Designing a nanobody against BadR

The target is the bacterial transcriptional activator BadR: MPQERRTEQGEAVTALILDVFRLNGRLLIEGDRLVSGLGLTSARWQILGAIAYADQPESVAAHARTMGVHRQGVQRIVNEMHKEGIIGFEPNPHHKRAHLVVLTQKGKTLYEAAILRQNPWVNELSTGLSLDDLMTAQKVIDLLRTRLEEASTQESES

The starting binder is a nanobody (VHH) of 118 residues: QLQLVESGGGLVQAGGSLRLSCTASGSSAVMGWFRQGPGKEREFVASIITRDGITYYADSVKGRFTISRDNAKNTLYLQMNSLKSEDTAVYYCAAGEGGQFGLGFSHWGKGTRVTVSS

Here is the predicted structure of the unmutated complex.
Amino acid sequence: MPQERRTEQGEAVTALILDVFRLNGRLLIEGDRLVSGLGLTSARWQILGAIAYADQPESVAAHARTMGVHRQGVQRIVNEMHKEGIIGFEPNPHHKRAHLVVLTQKGKTLYEAAILRQNPWVNELSTGLSLDDLMTAQKVIDLLRTRLEEASTQESES
Amino acid sequence: QLQLVESGGGLVQAGGSLRLSCTASGSSAVMGWFRQGPGKEREFVASIITRDGITYYADSVKGRFTISRDNAKNTLYLQMNSLKSEDTAVYYCAAGEGGQFGLGFSHWGKGTRVTVSS
């Protein structure tokens, strides 16, 4: 008798997840190429973006949670950018040691320059794709991410 | 999850005005309006960046539509003046976040219908 197999939906989600991993790798490589002349990398760019659009200054730990990555890696990159005058620290009224991170004027200028390089690239990347298809893909990816985040929260509480 | 609820749609005569509202359950880096006319794909109308208030408009609505935001109420507005029959559409509120590649819309309302009669 055959062992239990994936459903059709399970097979389709598996294939999608594999493509998400491959796409992520390619996006990081393209990000590095797009900003190589600015002294940035994809990793630095991710952190600048999280800080640039936050409604208010946040700690490194808060940004790492939002980005879905380990705090220690984010802290190391933030410290490097601080030394380079890209990021500043401000006192955190709610935490003695966990400073808030902000962009300096240099950091704002670098992030804006990166966006100017990205705009024509993303327009070319999107050529021929329908908006409806893109929105459906985003909805599915968001649903999967949400399910995984809820499962992690449940296990942490038990 | 961020919830977006549009209101203010209705029937209006060509040349008239209408104001759409969108109430958000929380804050986001960017908010905007999209629309989908009969038999057409959804298209961008206008957006506003929460932190600095910078606005962007599609060419087809420049000078006629104004996007604005009430930060205290997390409410987005679209003032639509000099309406034309081609503005007939379901209008969707959208919200998004920023990151490595800039701003992207990730949350959408269910839409409000605007019909412009000739």

The site is largely helical. It includes BadR's aromatic W45, Y53, Y111 and W121, its polar S42, Q46 and Q118, and a loop from A54 to P57. Numbering runs sequentially along each chain rather than by an antibody scheme. All structures and outcomes here are computed predictions, and none comes from an experiment.

At the start, binder F101 rests against target W45, Q118 and W121, while binder Q100 hydrogen-bonds to target S42 and Q46. The nanobody's A29 and L103 meet BadR's Y53. Substitutions are always in the binder, and each variant is built from and compared with the reference, the best design so far.

The first variant is S28→K/R51→L. S28 grazes target D55, and R51 hydrogen-bonds to the backbone of target A52. The predicted effect is positive, and this becomes the reference. L51 lies against target Q56 and P57, suggesting that the loop suits a nonpolar partner. K28 sits near the like-charged target R145, while binder S27 loses its hydrogen bond to target D55 and binder W108 leaves target M135. The leucine may offset these costs, but neither substitution is tested alone.

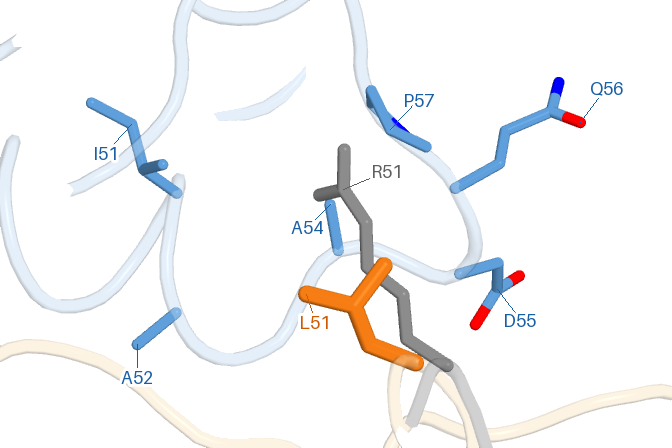
R51→L beside target A52, Q56 and P57, with the old binder overlaid on the new pose, the old side chain gray, the new one orange and the target blue. Throughout, dashed lines are the polar contacts of just the one model drawn; the description keeps to bonds found in a majority of the models.

Next comes F101→L/G102→Y/L103→Y. In the reference, F101 nestles among target L27, G31, W45, Q118 and W121, G102 skims target Y111 and I115, and L103 leans on target Y53. The predicted effect is strongly negative. The nanobody cannot be placed reliably, so new contacts are unknown. Losing the phenyl ring and crowding its neighbors are both plausible causes.

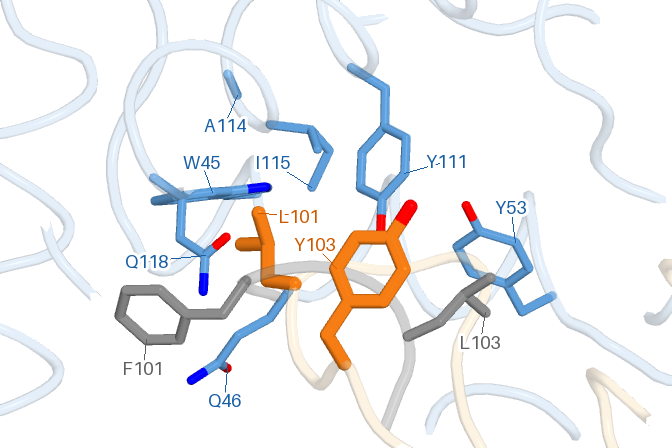
F101→L and L103→Y overlaid on the reference pose, near target W45, Y53 and Q118.

S27→E/L51→Y/L103→I changes a serine at the fringe of target D55, along with the leucines against BadR's loop and Y53. This has a large negative predicted effect, leaving no dependable pose. Glutamate might be repelled by target D55, though either leucine replacement could also fit poorly.

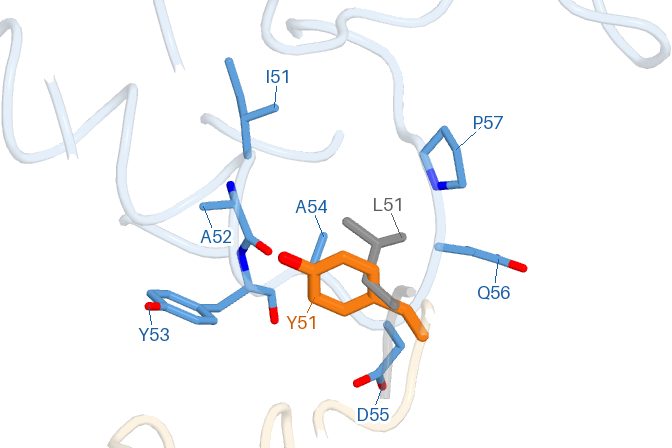
L51→Y on the reference pose, beside target A52, Q56 and P57.

In G98→R/L103→W, the glycine lightly touches target G49 and Y53, and the leucine contacts that same tyrosine. The predicted effect is sharply negative, and the binding geometry is uncertain. Two much larger side chains may overfill the space around target Y53.

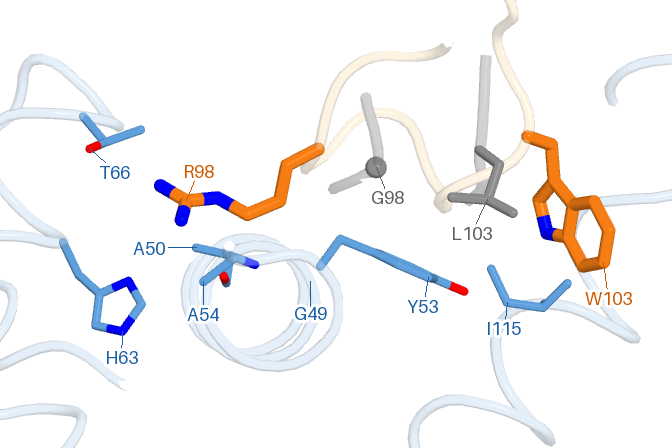
G98→R and L103→W on the reference pose, near target G49 and Y53.

G102→I/H107→I replaces the glycine that skims target Y111 and I115 and a histidine hydrogen-bonded to target D142. A strongly negative predicted effect follows, with no trustworthy placement. A branched side chain may not fit where glycine lies close to the helix, and the histidine's bond is given up too.

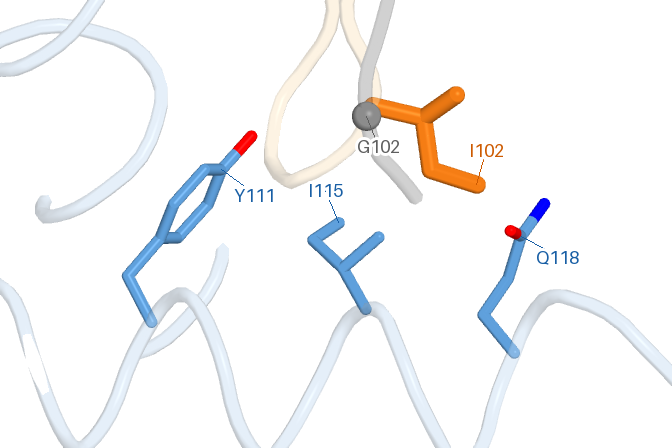
G102→I on the reference pose, with target Y111, I115 and Q118.

A29→Y/Q100→L/L103→W alters two residues resting on target Y53, plus the glutamine that lies along target W45 and bonds to target S42 and Q46. The predicted effect is heavily negative, and no clear pose emerges. Two added aromatic side chains could crowd the tyrosine, and leucine cannot make the glutamine's side-chain hydrogen bonds.

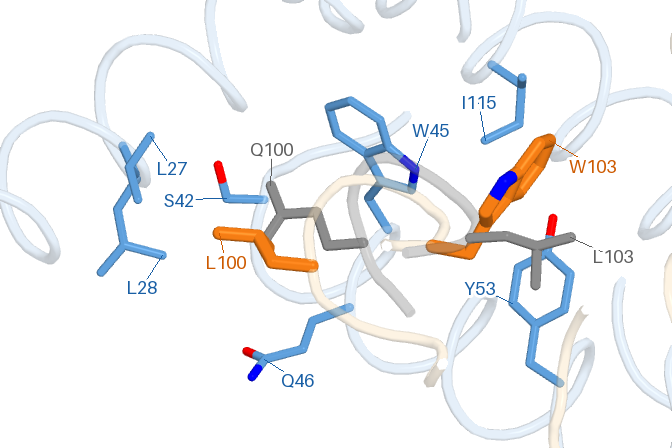
Q100→L and L103→W with target S42, W45, Q46 and Y53.

With L51→N/L103→A, the residues replaced are the leucine on target Q56 and P57 and the one on target Y53. The predicted effect is negative by a wide margin. No reliable structure results, but both substitutions remove nonpolar surface, which probably weakens the packing.

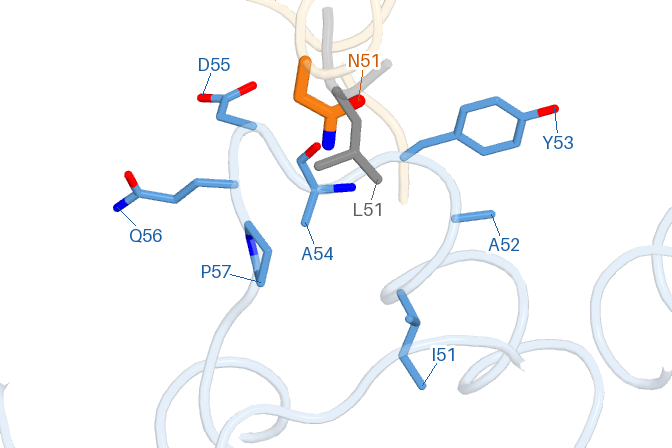
L51→N on the reference pose, next to target Q56 and P57.

G98→E/F101→Y changes the glycine near target G49 and Y53 and the phenylalanine in the pocket lined by target W45 and W121. Its predicted effect is strongly negative, with the nanobody's position unresolved. A charge or a hydroxyl may be costly to bury in these close quarters.

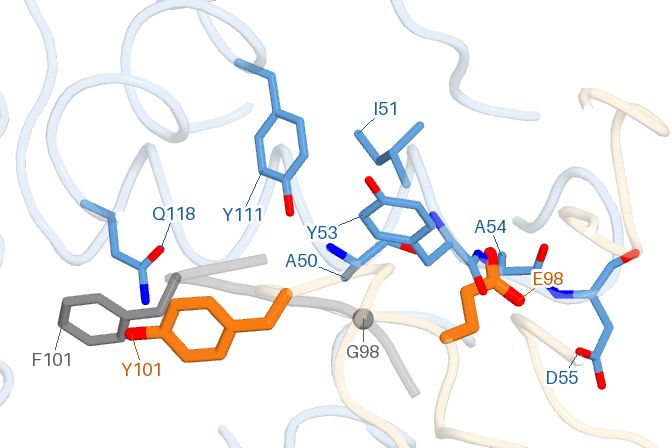
G98→E and F101→Y on the reference pose, with target Y53, Y111 and Q118.

S27→F/F101→Y pairs the same pocket substitution with a change to the serine that brushes target D55. Again the predicted effect is very negative, and the pose is unreliable. The shared tyrosine is the natural suspect, although it has a companion each time.

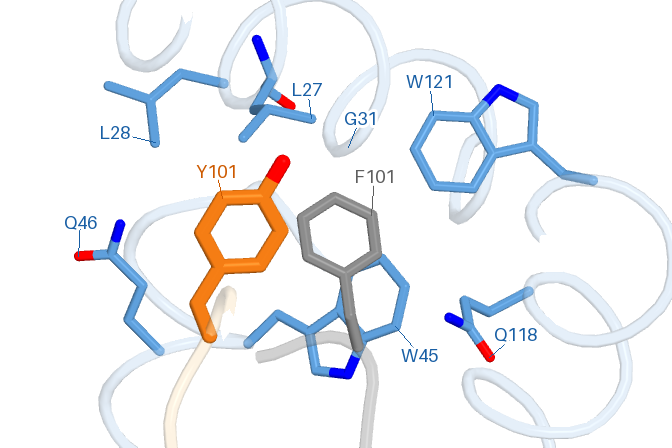
F101→Y on the reference pose, among target L27, G31, W45 and W121.

S27→R/L51→Y/F101→I alters the light contact with target D55, the packing against target P57 and the pocket ring. The result is a large negative predicted effect, without a credible placement. Isoleucine is hydrophobic but lacks a flat aromatic face, so the pocket may need shape as well as greasiness. The other substitutions could contribute.

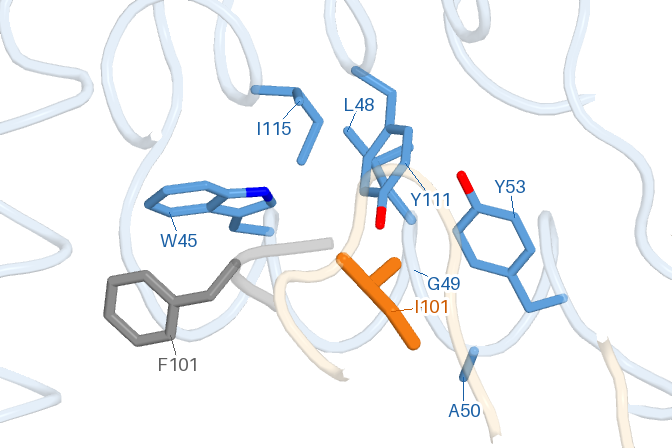
F101→I on the reference pose, with target W45, Y53 and Y111.

G99→N/Q100→F/F101→L rewrites three consecutive residues. G99 bonds through its backbone to target Y111, Q100 bonds to target S42 and Q46, and F101 fills the pocket. The predicted effect is steeply negative. No convincing complex forms, perhaps because so many adjacent contacts are disturbed together.

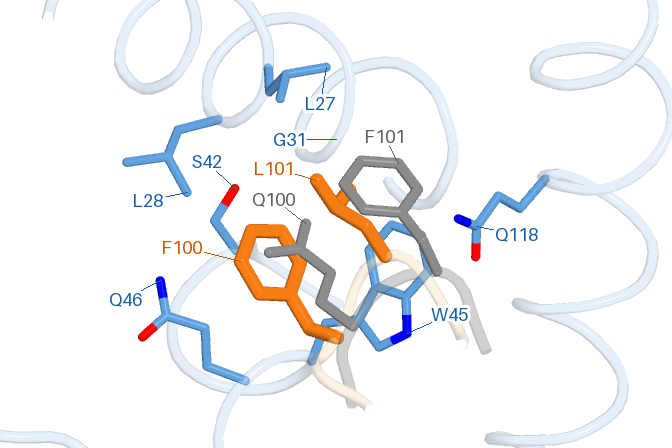
Q100→F and F101→L near target S42, W45, Q46 and Q118.

L51→I/G98→I/F101→Y replaces the leucine on BadR's loop, the glycine by its G49 and Y53, and the pocket phenylalanine. Here too the predicted effect is strongly negative and the pose indeterminate. Arginine, glutamate and isoleucine at binder position 98 have all accompanied large losses, hinting that room is scarce there.

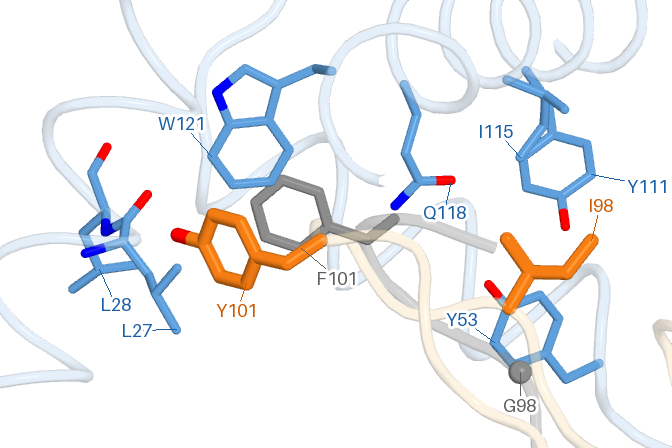
G98→I and F101→Y with target Y53, Y111, Q118 and W121.

In Y56→K/L103→V/S106→N, Y56 has no consistent partner on BadR, L103 rests on target Y53, and S106 meets target Q138. The predicted effect is positive, and all three substitutions enter the reference. K56 forms a salt bridge with target E112, while V103 and N106 keep their predecessors' partners. Binder K28 is no longer close to target R145, though binder H107 loses its bond to target D142. Better charge pairing is a plausible explanation, but the credit cannot be divided.

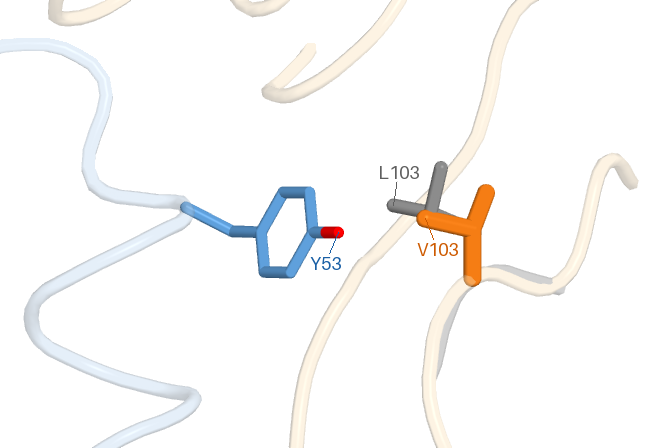
L103→V beside target Y53.

From this reference, Q100→L/F101→A replaces the glutamine bonded to target S42 and Q46 and the ring against target W45 and W121. The predicted effect is severely negative, with no secure placement. Alanine's methyl group would leave most of the pocket empty, a likely part of the loss.

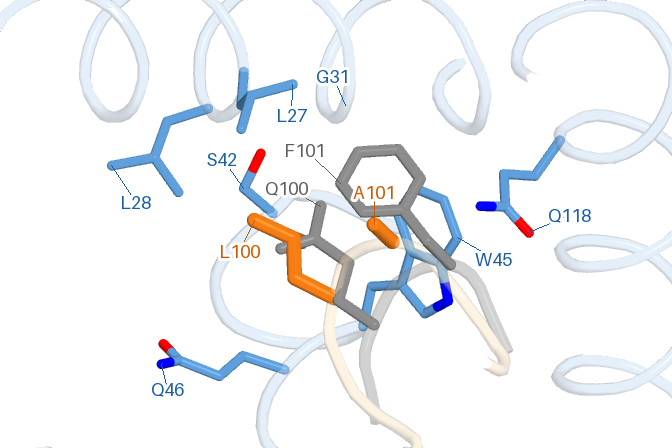
Q100→L and F101→A among target L27, S42, W45 and Q46.

T50→R/Q100→M/F105→Y changes that glutamine again, together with a threonine that grazes target D55 and a phenylalanine with no stable contact. The predicted effect is about neutral, so the reference stands. M100 lies against target L28, S42, W45 and Q46, while R50 and Y105 only brush target D55 and Q138, respectively. Binder F101 loses contact with target G31. Methionine's flexible, unbranched chain may pack well enough to make up for the missing hydrogen bonds.

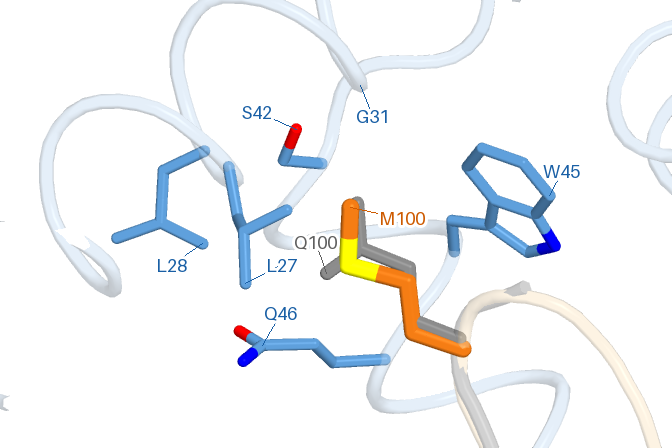
Q100→M with target L28, S42, W45 and Q46.

I49→L/Q100→L/F101→Y replaces an isoleucine on target Y53 and the glutamine and phenylalanine that both contact target W45. The predicted effect is strongly negative. L49 and L100 retain the old packing, though the glutamine's hydrogen bonds disappear. Y101 stays in the pocket, reaches target L34 and bonds to the backbone of target L27 and G31, and binder A29 gains a backbone bond to target D55. These contacts do not explain so large a loss, a reminder that added interactions need not improve a design.

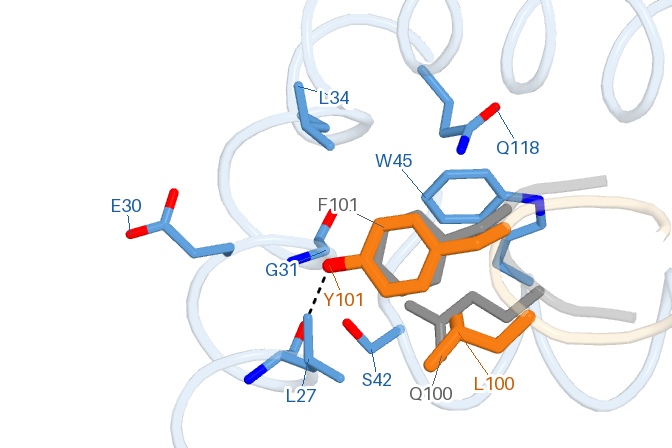
Q100→L and F101→Y among target L27, G31, L34, W45 and W121.

Q100→M/F105→Y revisits the glutamine on target S42 and Q46 and the unengaged phenylalanine, leaving T50 alone. The predicted effect is essentially neutral, and the reference is kept. M100 sits against target S42, W45 and Q46, Y105 finds no lasting partner, and binder F101 again parts from target G31. Comparison with the earlier methionine variant suggests that T50→R makes little difference.

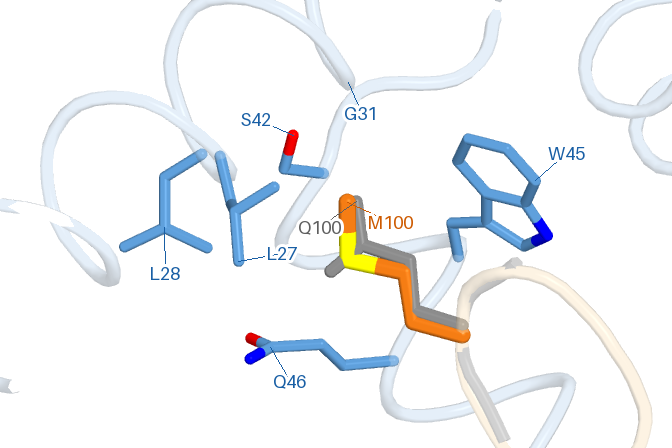
Q100→M next to target S42, W45 and Q46.

The best design overall carries S28→K/R51→L/Y56→K/L103→V/S106→N. It is predicted to be far better than the start, although its modelled interface is only moderately certain.

Its sequence is: QLQLVESGGGLVQAGGSLRLSCTASGSKAVMGWFRQGPGKEREFVASIITLDGITKYADSVKGRFTISRDNAKNTLYLQMNSLKSEDTAVYYCAAGEGGQFGVGFNHWGKGTRVTVSS

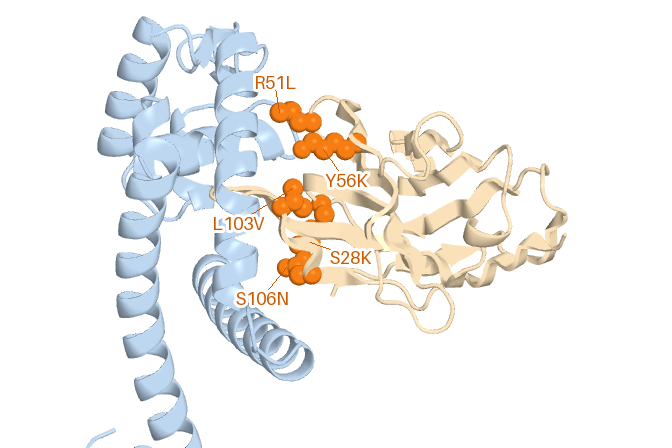
The whole final complex, with BadR pale blue, the nanobody pale orange and the side chains that differ from the start as orange spheres.

The predictions favor a binder anchored by F101 in the pocket formed by target L27, G31, W45, Q118 and W121. Every variant with leucine, isoleucine, alanine or tyrosine there fares far worse, although none changes that position alone. Next door, binder position 100 suits a long, unbranched side chain along target S42, W45 and Q46. Glutamine and methionine both serve, whereas leucine and phenylalanine appear only in much poorer variants. The binder's glycines at 98, 99 and 102 seem best kept, with the same caution about combined substitutions.

Around this core, the predictions favor modest aliphatic side chains against target Y53, namely binder A29, I49 and V103. Size alone is an incomplete guide at 103, since variants with isoleucine or alanine fare as poorly as those with aromatic rings. The favored rim has binder L51 against BadR's loop, K56 paired with target E112, and N106 against target Q138. The changes to avoid, on this evidence, are replacing the pocket phenylalanine, adding bulk at the nearby glycines, and crowding target Y53 with large rings.